# Editing an antibody against a transposase IS30-like HTH domain

A lone tyrosine, the only aromatic residue of the site, sits in a loop between helices that carry both charged and hydrophobic side chains. It belongs to the target, a transposase IS30-like HTH domain-containing protein from the Bacillus cereus group.

Target sequence: MSYKIQKSQPFTISDLRKLEKKEKQTSRQRRITAVRMVMEGYTMVDVAAILGMHRQSVASYSKKVQRT

Starting antibody Fv: VH: EVQLVESGGGLVQPGGSLRLSCEASEIDISEYLMNWVRQAPGKGLEWVSIIFPSGSINYADSVKGRFTISRDNSKNTMYLQMNSLRAEDTAVYYCARFNVYNGFDFWGQGTLVTVSS VL: QSVLTQPPSVSAAPGQKVTISCSGSSSNIGRNPVSWYQQLPGTAPKLLIYDNSDRPSGIPDRFSGSKSGTSATLGITGLQTGDEADYYCGTFDSSSRRVVFGGGTKLTVL

Predicted starting complex, target first:
């Protein structure tokens, strides 16, 4: 399943929770988790620290999902 | 090597105050989840407080209103101001770095706080 | 009372195996990876397992971890007397934005 699939509507938090549960690849799951946390009101700098990611990756992946 | 060094522990009477320090080397503490964790003699680990990179802060219910975590990024140092100390605050206090995947991967050696008449 | 529940003690003979359970909730273990810490007498805690099942360098593969639902398990095989220690589970609680620990389990090797 590719996360490049575009939707006509933005992903919801519920959509992201479902994708998190299905995803087996650790790096993809971590990125999905990051986007969900930002949507839940965590700051990007805090999400990056919580998940051990670079802030640029959190910002980049969040923009990618929101553009759908 | 990443090092976290606590200082400021000591003997204090109930109702007194102490300030603990945690000086870090080879990491920038402003980029990590920095924590205080304590352990009373013969007891388990108790999480005390966290400061996030954003400056957001949380405390254990047992210390809310009495303890204040802070950091000075220019000194790469985290602090715990402990006021209105009680006998149950007697513990070794550790500073530690956390993230959800790596856990607490670096700990200081601890500093002892004894609250006794 | 600790947020995560562990048995207070476990024991087994040298060479045997034990498991140590850690029970939490959907807001902590159910959403976040679990880490385990070993504390030898008179020492600071040491990271033993992270990301549910991964071992830091220097931790032998007789230490293992797993997670299912809101529970996690530490497994120790080939028990040695040097394994006598307190063992703690820990994780992040997403709803309270805090780190939470288990109450600790004392392992005795008889």
């Amino acid at each position: 399943m590719s996360y490049k699939i575009q939707k006509s509507q933005p992903f919801t938090i519920s959509d992201l929770r479902k994708l998190e549960k299905k995803e087996k690849q650790t790096s993809r799951q971590r990125r999905i988790t990051a986007v969900r946390m930002v949507m839940e009101g965590y700051t990007m700098v805090d999400v990056a620290a919580i998940l051990g990611m670079h802030r640029q990756s959190v910002a980049s992946y969040s923009k990618k999902v929101q553009r759908t | 090597e990443v090092q976290l060094v606590e200082s400021g522990g000591g003997l204090v009477q109930p109702g007194g105050s102490l300030r603990l320090s945690c000086e870090a080397s080879e990491i920038d503490i402003s980029e990590y989840l920095m924590n205080w964790v304590r352990q009373a003699p013969g007891k388990g680990l108790e999480w005390v407080s966290i400061i996030f990179p954003s400056g957001s802060i949380n405390y254990a219910d047992s210390v809310k209103g009495r303890f204040t975590i802070s950091r000075d990024n220019s000194k790469n140092t985290m602090y715990l101001q402990m006021n209105s100390l009680r006998a149950e605050d007697t513990a070794v206090y550790y500073c530690a770095r956390f993230n959800v995947y790596n856990g607490f991967d670096f700990w200081g050696q601890g500093t002892l706080v004894t609250v006794s008449s | 009372q600790s947020v995560l529940t562990q048995p207070p003690s476990v024991s087994a003979a040298p060479g045997q195996k034990v498991t140590i359970s850690c029970s939490g909730s959907s807001s902590n273990i159910g959403r976040n990876p679990v880490s385990w810490y070993q504390q030898l007498p008179g020492t600071a805690p040491k990271l033993l397992i992270y990301d549910n099942s991964d071992r830091p360098s220097g931790i032998p593969d007789r230490f293992s971890g797993s997670k299912s639902g809101t529970s996690a398990t530490l497994g120790i095989t080939g028990l040695q007397t040097g394994d006598e220690a307190d063992y703690y589970c820990g994780t992040f609680d997403s709803s309270s934005r805090r780190v939470v620990f288990g109450g600790g389990t004392k392992l005795t090797v008889l």

Every structure and binding outcome here comes from computation, and none has been measured. Numbering runs sequentially along each chain, not by an antibody scheme. Antibody residues are marked heavy-chain or light-chain, and each candidate is made from, and compared with, the best design so far.

## Light-chain F92Y

What does adding a hydroxyl to this CDR-L3 ring do?

Result: Predicted affinity is higher, and the edit is kept. Phenylalanine only grazes target Y42 and I50, whereas tyrosine hydrogen-bonds to target Y42. Light-chain S94 loses its backbone hydrogen bond to the same residue, so the new bond appears to be the more valuable one.

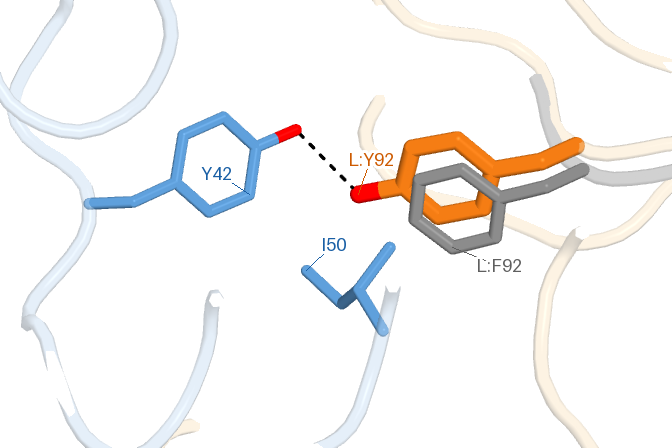
Light-chain F92Y is shown with the old side chain in gray, the new one in orange, and target Y42 and I50 in blue. Only one of the repeated predictions is pictured each time, with dashes for its possible hydrogen bonds; some don't hold up in repeat predictions, and the text doesn't count them.

## Heavy-chain Y101M

How does a flexible methionine compare with tyrosine in CDR-H3?

Result: Predicted affinity is much lower, so tyrosine stays. Its ring rests against target R30 and L51, while the methionine variant cannot be placed reliably. A flat, rigid side chain may suit this arginine and leucine surface better than a flexible one.

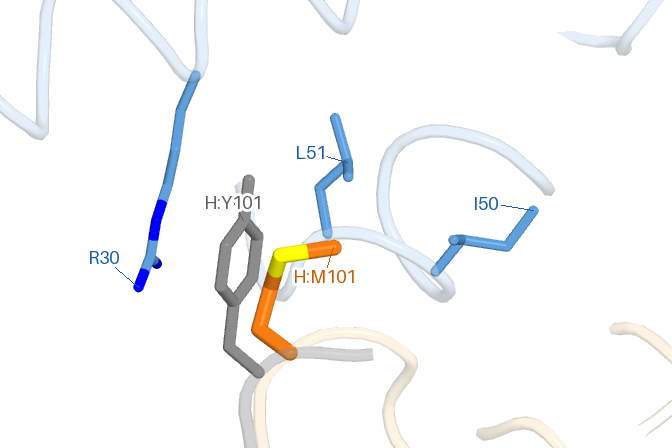
Heavy-chain Y101M is laid onto the earlier design's pose beside target R30, I50 and L51.

## Heavy-chain Y32H and light-chain R97S

What follows from histidine in CDR-H1 together with serine in CDR-L3?

Result: The pair has lower predicted affinity and is dropped. Heavy-chain position 32 brushes target A49 with either residue. Light-chain R97 lies against target Y42 and hydrogen-bonds to the backbone of target E40, and serine exchanges these contacts for a hydrogen bond to target Y42. That exchange is the likelier cause, though the edits are not separated.

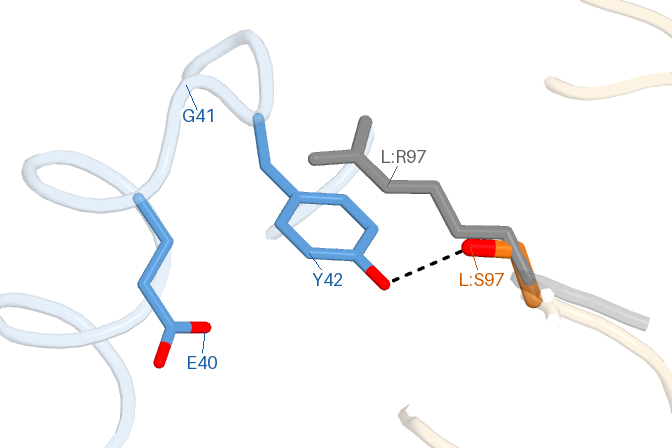
Light-chain R97S appears with target E40, G41 and Y42.

## Light-chain R97N

What happens with asparagine at this position, as the only edit?

Result: Predicted affinity is again lower, and arginine remains. Like serine, asparagine hydrogen-bonds to target Y42 but gives up the packing against it and the bond to the target E40 backbone. Arginine's length probably lets it lie along the ring while reaching the backbone beyond.

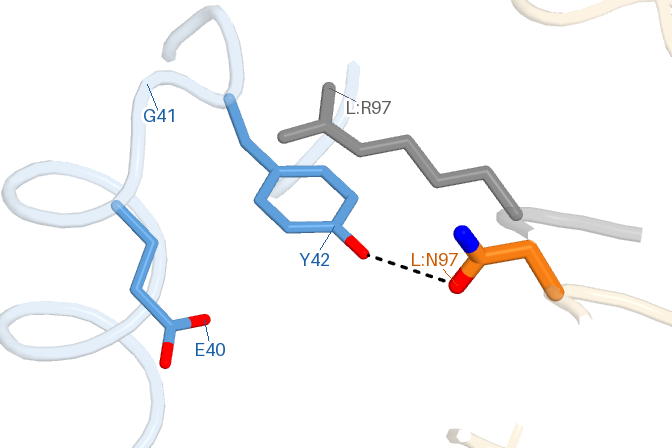
Light-chain R97N is drawn beside target E40, G41 and Y42.

## Heavy-chain S56N and light-chain R97L

How does the design fare with asparagine in CDR-H2 and leucine in CDR-L3?

Result: This candidate is set aside with lower predicted affinity. Heavy-chain S56 has only a marginal contact with target D46 to lose, whereas light-chain R97 engages target E40 and Y42. Neither new residue is placed with confidence. Leucine's side chain cannot donate arginine's hydrogen bond, which may contribute.

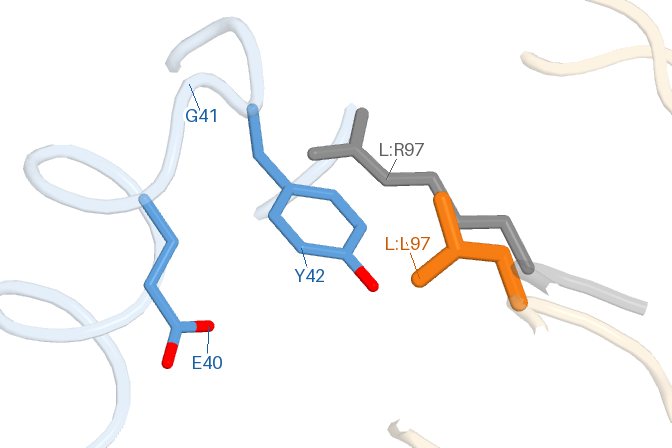
Light-chain R97L is shown near target E40, G41 and Y42.

## Heavy-chain V100L and light-chain S94D

What comes of a longer hydrophobic residue in CDR-H3 and an acid in CDR-L3?

Result: Together they give higher predicted affinity, and both carry forward. Heavy-chain L100 retains valine's backbone-to-backbone hydrogen bond and packing with target I50, though not its contact with target L51. Light-chain position 94 goes from grazing target Y42 to a salt bridge with target R17, against which light-chain R31 now packs. Charge pairing is a plausible source of the gain, but neither edit is tested alone.

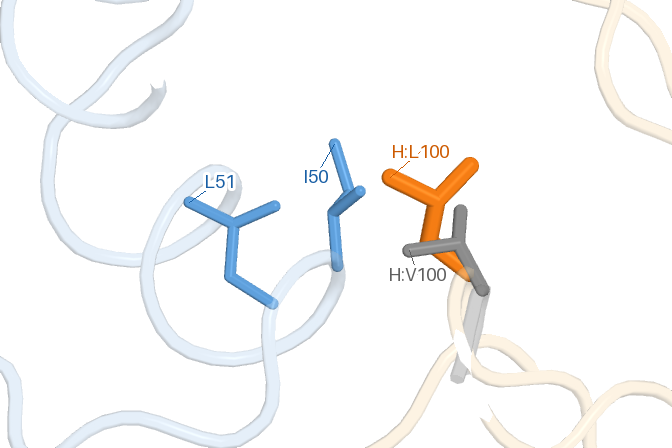
Heavy-chain V100L appears beside target I50 and L51.

## Heavy-chain Y101H

What does a smaller aromatic ring do in CDR-H3?

Result: Predicted affinity is about the same, and tyrosine is retained. Histidine still lies against target R30 but no longer against target L51. Read alongside methionine, this suggests that a ring next to the arginine is the important feature at this stage.

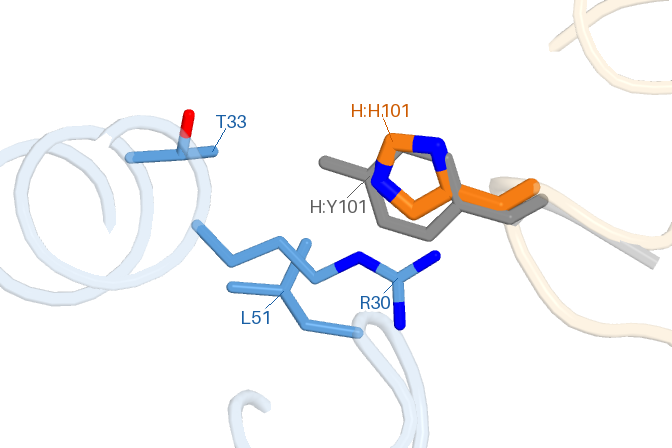
Heavy-chain Y101H is drawn with target R30, T33 and L51.

## Heavy-chain S54L and light-chain Y92K

What is the effect of leucine in CDR-H2 combined with lysine in CDR-L3?

Result: Predicted affinity is far lower, and neither edit is kept. In the best design so far, heavy-chain S54 makes backbone and side-chain hydrogen bonds with target D46, while light-chain Y92 bonds to and packs against target Y42. The variant has no dependable pose. Leucine lacks serine's hydroxyl and lysine replaces a ring with a charge, so either could be responsible.

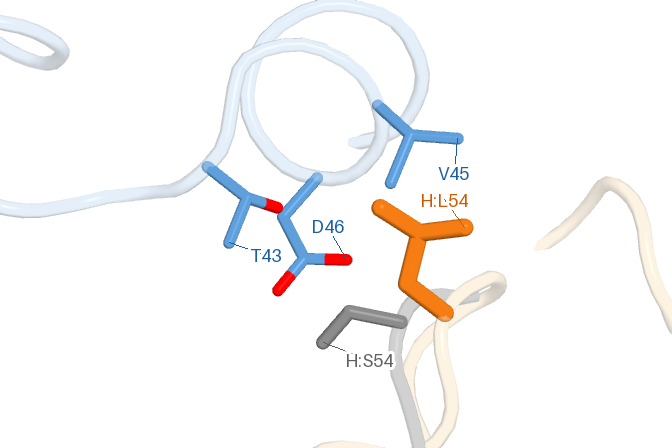
Heavy-chain S54L is laid onto the earlier design's pose near target T43, V45 and D46.

## Heavy-chain P53D

How does CDR-H2 respond to aspartate in place of proline?

Result: The edit is rejected, with much lower predicted affinity. Proline sits against target A49, and the aspartate's placement is uncertain. An acid here might be repelled by nearby target D46, and removing proline may also loosen the loop.

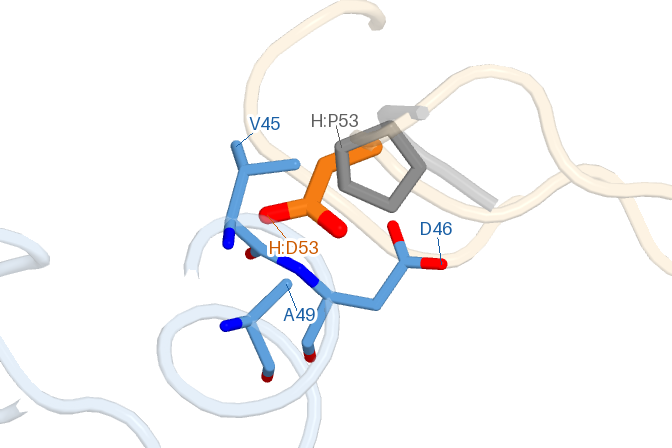
Heavy-chain P53D is overlaid on the earlier design's pose with target V45, D46 and A49.

## Heavy-chain L100N

What if this CDR-H3 leucine becomes a polar residue of similar size?

Result: Predicted affinity is essentially unchanged, so leucine stays. Asparagine preserves both the packing and the backbone-to-backbone hydrogen bond with target I50. That bond needs no particular side chain, which probably explains the tolerance.

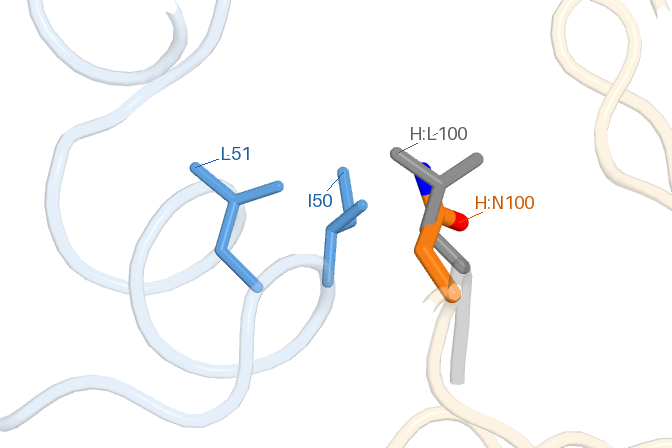
Heavy-chain L100N is shown with target I50 and L51.

## Heavy-chain L33V and light-chain N32E

What do a shorter side chain in CDR-H1 and a glutamate in CDR-L1 do together?

Result: Predicted affinity is higher, making this the best design so far. Valine covers target A49 and I50 just as leucine does. Light-chain N32 has no steady partner, but glutamate forms a salt bridge with target R17. Packing also spreads: heavy-chain F52 meets target Y42, heavy-chain F98 meets target I50, and heavy-chain L100 meets target L51. The salt bridge and the closer fit may both help, and their shares cannot be separated.

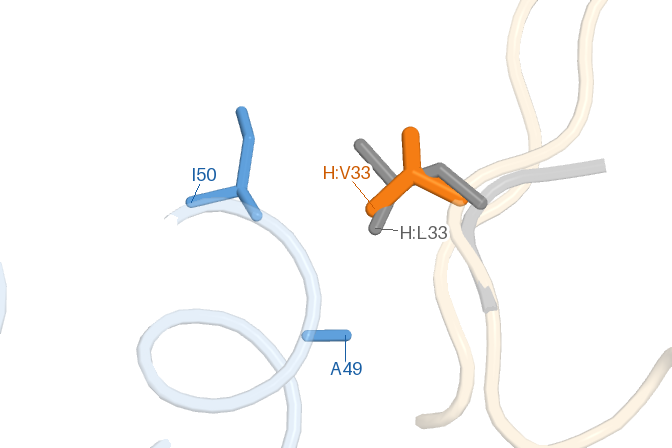
Heavy-chain L33V appears with target A49 and I50.

## Heavy-chain V33N and light-chain Y92W

How do asparagine in CDR-H1 and tryptophan in CDR-L3 affect the design?

Result: They bring much lower predicted affinity and are discarded. Heavy-chain V33 contacts target A49 and I50, and light-chain Y92 touches target I50 while hydrogen-bonding to target Y42. Neither replacement can be positioned reliably. A polar amide may suit the hydrophobic patch poorly, and tryptophan is bulkier than tyrosine and lacks its hydroxyl.

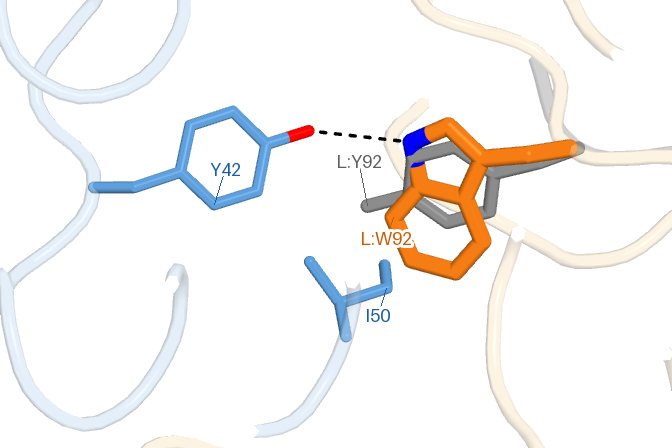
Light-chain Y92W is drawn beside target Y42 and I50.

## Heavy-chain S56N

What does this CDR-H2 edit do by itself?

Result: Predicted affinity holds about level, and the edit is not adopted. Asparagine turns serine's glancing contact with target D46 into a hydrogen bond, which perhaps only replaces one to water. This neutral outcome points to light-chain R97L as the likelier cause of the earlier paired loss, although the surrounding design has since changed.

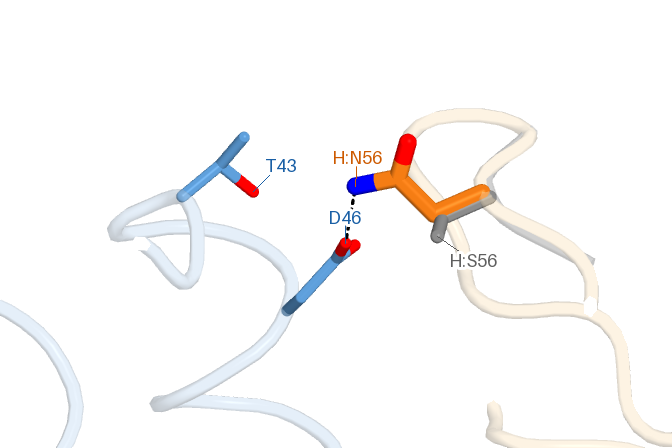
Heavy-chain S56N is shown near target T43 and D46.

## Light-chain Y92E

What happens when glutamate replaces the CDR-L3 tyrosine?

Result: Predicted affinity is far lower, and tyrosine keeps its place. Glutamate only skims target Y42, losing the hydrogen bond to it and the packing on target I50. Heavy-chain F52 and F98 lose their respective contacts with those residues, and light-chain D94 loses a salt bridge it has by now formed with target R36. The tyrosine seems to support the fit of both chains.

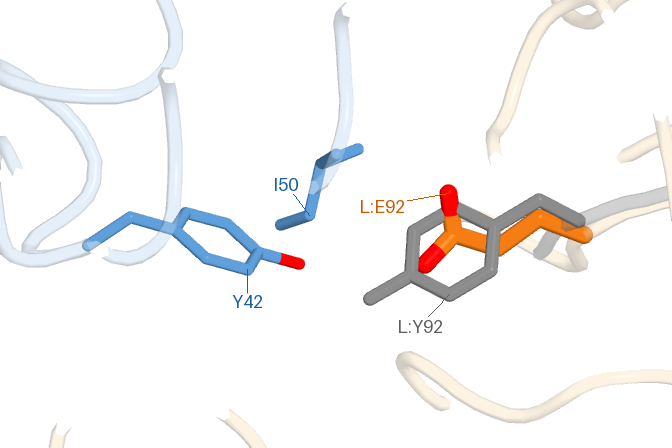
Light-chain Y92E appears beside target Y42 and I50.

## Heavy-chain N99R

How does a long, positively charged residue fare here in CDR-H3?

Result: The candidate has higher predicted affinity and is carried forward. Asparagine lightly brushes target A49, I50, L51 and G52, whereas arginine packs against target I50. Heavy-chain Y101 gains packing with target Q29 and T33 and a hydrogen bond to the latter, while heavy-chain L100 stops packing on target I50. Arginine makes no salt bridge with the target, so the benefit may come from reseating the loop.

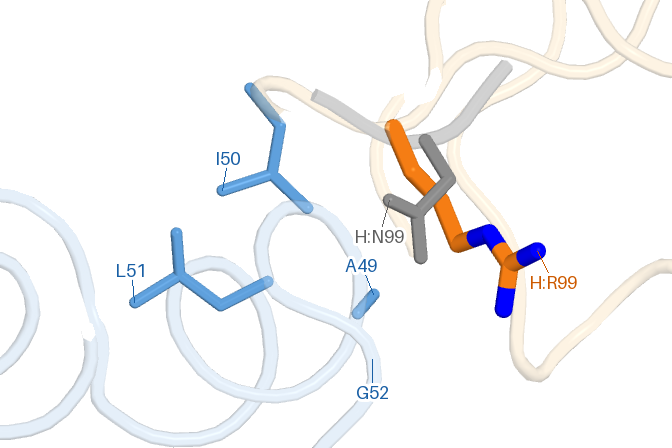
Heavy-chain N99R is drawn with target A49, I50, L51 and G52.

## Heavy-chain R99Y and light-chain Y92N

What follows from tyrosine in CDR-H3 paired with asparagine in CDR-L3?

Result: Much lower predicted affinity follows, and both edits are dropped. Both old residues pack on target I50, and light-chain Y92 also bonds to target Y42, but neither replacement holds a steady contact. Heavy-chain Y101 leaves target Q29, and light-chain D94 loses its salt bridge with target R36 and a hydrogen bond to target Y42. Either edit could underlie this wider loosening.

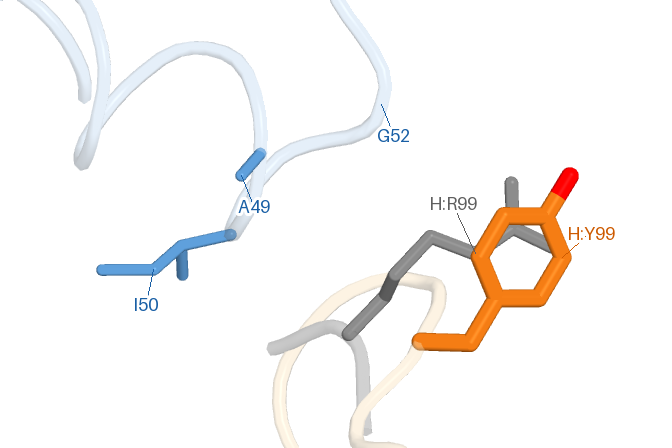
Heavy-chain R99Y is shown beside target A49, I50 and G52.

## Light-chain Y92I and D94K

What do an isoleucine and a charge reversal do within CDR-L3?

Result: Predicted affinity is far lower, so the best design so far stands. Isoleucine makes only faint contact with target I50 and lacks tyrosine's bond to target Y42. Light-chain D94 pairs with target R17 and R36 and bonds to target Y42, despite lying near target E40. Lysine instead pairs with that glutamate but puts positive charge beside target R17. Heavy-chain F52 also parts from target Y42. The new salt bridge apparently cannot offset the combined losses.

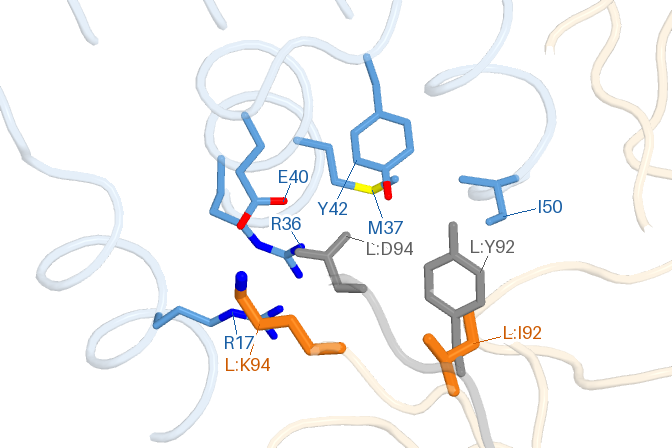
Light-chain Y92I and D94K appear with target R17, R36, M37, E40, Y42 and I50.

## Heavy-chain F98V and Y101H

How does the design respond to two smaller side chains in CDR-H3?

Result: Its predicted affinity is much lower, and neither edit is retained. Heavy-chain F98 rests on target I50, while heavy-chain Y101 spans target Q29, R30, T33 and L51 and hydrogen-bonds to the threonine. The variant's pose is uncertain. Histidine's earlier neutral outcome casts suspicion on the valine, but the tyrosine has gained contacts since then, so both edits may matter.

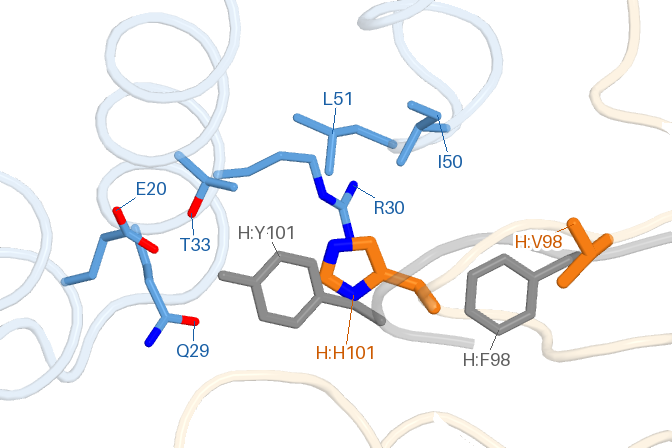
Heavy-chain F98V and Y101H are drawn with target E20, Q29, R30, T33, I50 and L51.

## The final design and what this target wants

The overall best is the candidate that introduces heavy-chain N99R. It also carries heavy-chain L33V and V100L and light-chain N32E, F92Y and S94D. Its interface is modelled with confidence, and its predicted affinity is much higher than that of the starting design.

Final sequence: VH: EVQLVESGGGLVQPGGSLRLSCEASEIDISEYVMNWVRQAPGKGLEWVSIIFPSGSINYADSVKGRFTISRDNSKNTMYLQMNSLRAEDTAVYYCARFRLYNGFDFWGQGTLVTVSS VL: QSVLTQPPSVSAAPGQKVTISCSGSSSNIGREPVSWYQQLPGTAPKLLIYDNSDRPSGIPDRFSGSKSGTSATLGITGLQTGDEADYYCGTYDDSSRRVVFGGGTKLTVL

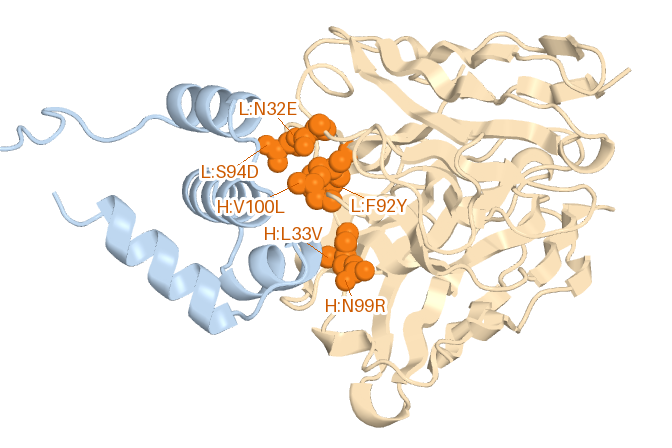
The whole final complex shows the target in pale blue, the antibody in pale orange, and side chains that differ from the start as orange spheres.

The predictions favor an interface centered on target Y42 and I50. Tyrosine at light-chain 92 engages both, offering a hydroxyl to the first and packing to the second. Hydrophobic heavy-chain V33, F52 and F98 and the long heavy-chain R99 also surround target I50. Heavy-chain position 100 bonds to it through the backbone and accepts leucine or asparagine.

Around this center, they favor acids at light-chain 32 and 94 facing target R17, with the latter also reaching target R36, although each arrives with a second edit. Light-chain D51, never edited, pairs with target R30. They also favor arginine at light-chain 97 to reach the target E40 backbone, a ring at heavy-chain 101 against target R30, and proline and serine at heavy-chain 53 and 54 beside target D46.

The predictions argue against replacing light-chain Y92, shortening light-chain R97, putting an acid at heavy-chain 53, or trading the ring at heavy-chain 101 for a flexible chain. A new hydrogen bond or salt bridge does not ensure higher predicted affinity, particularly when existing packing is lost along the way.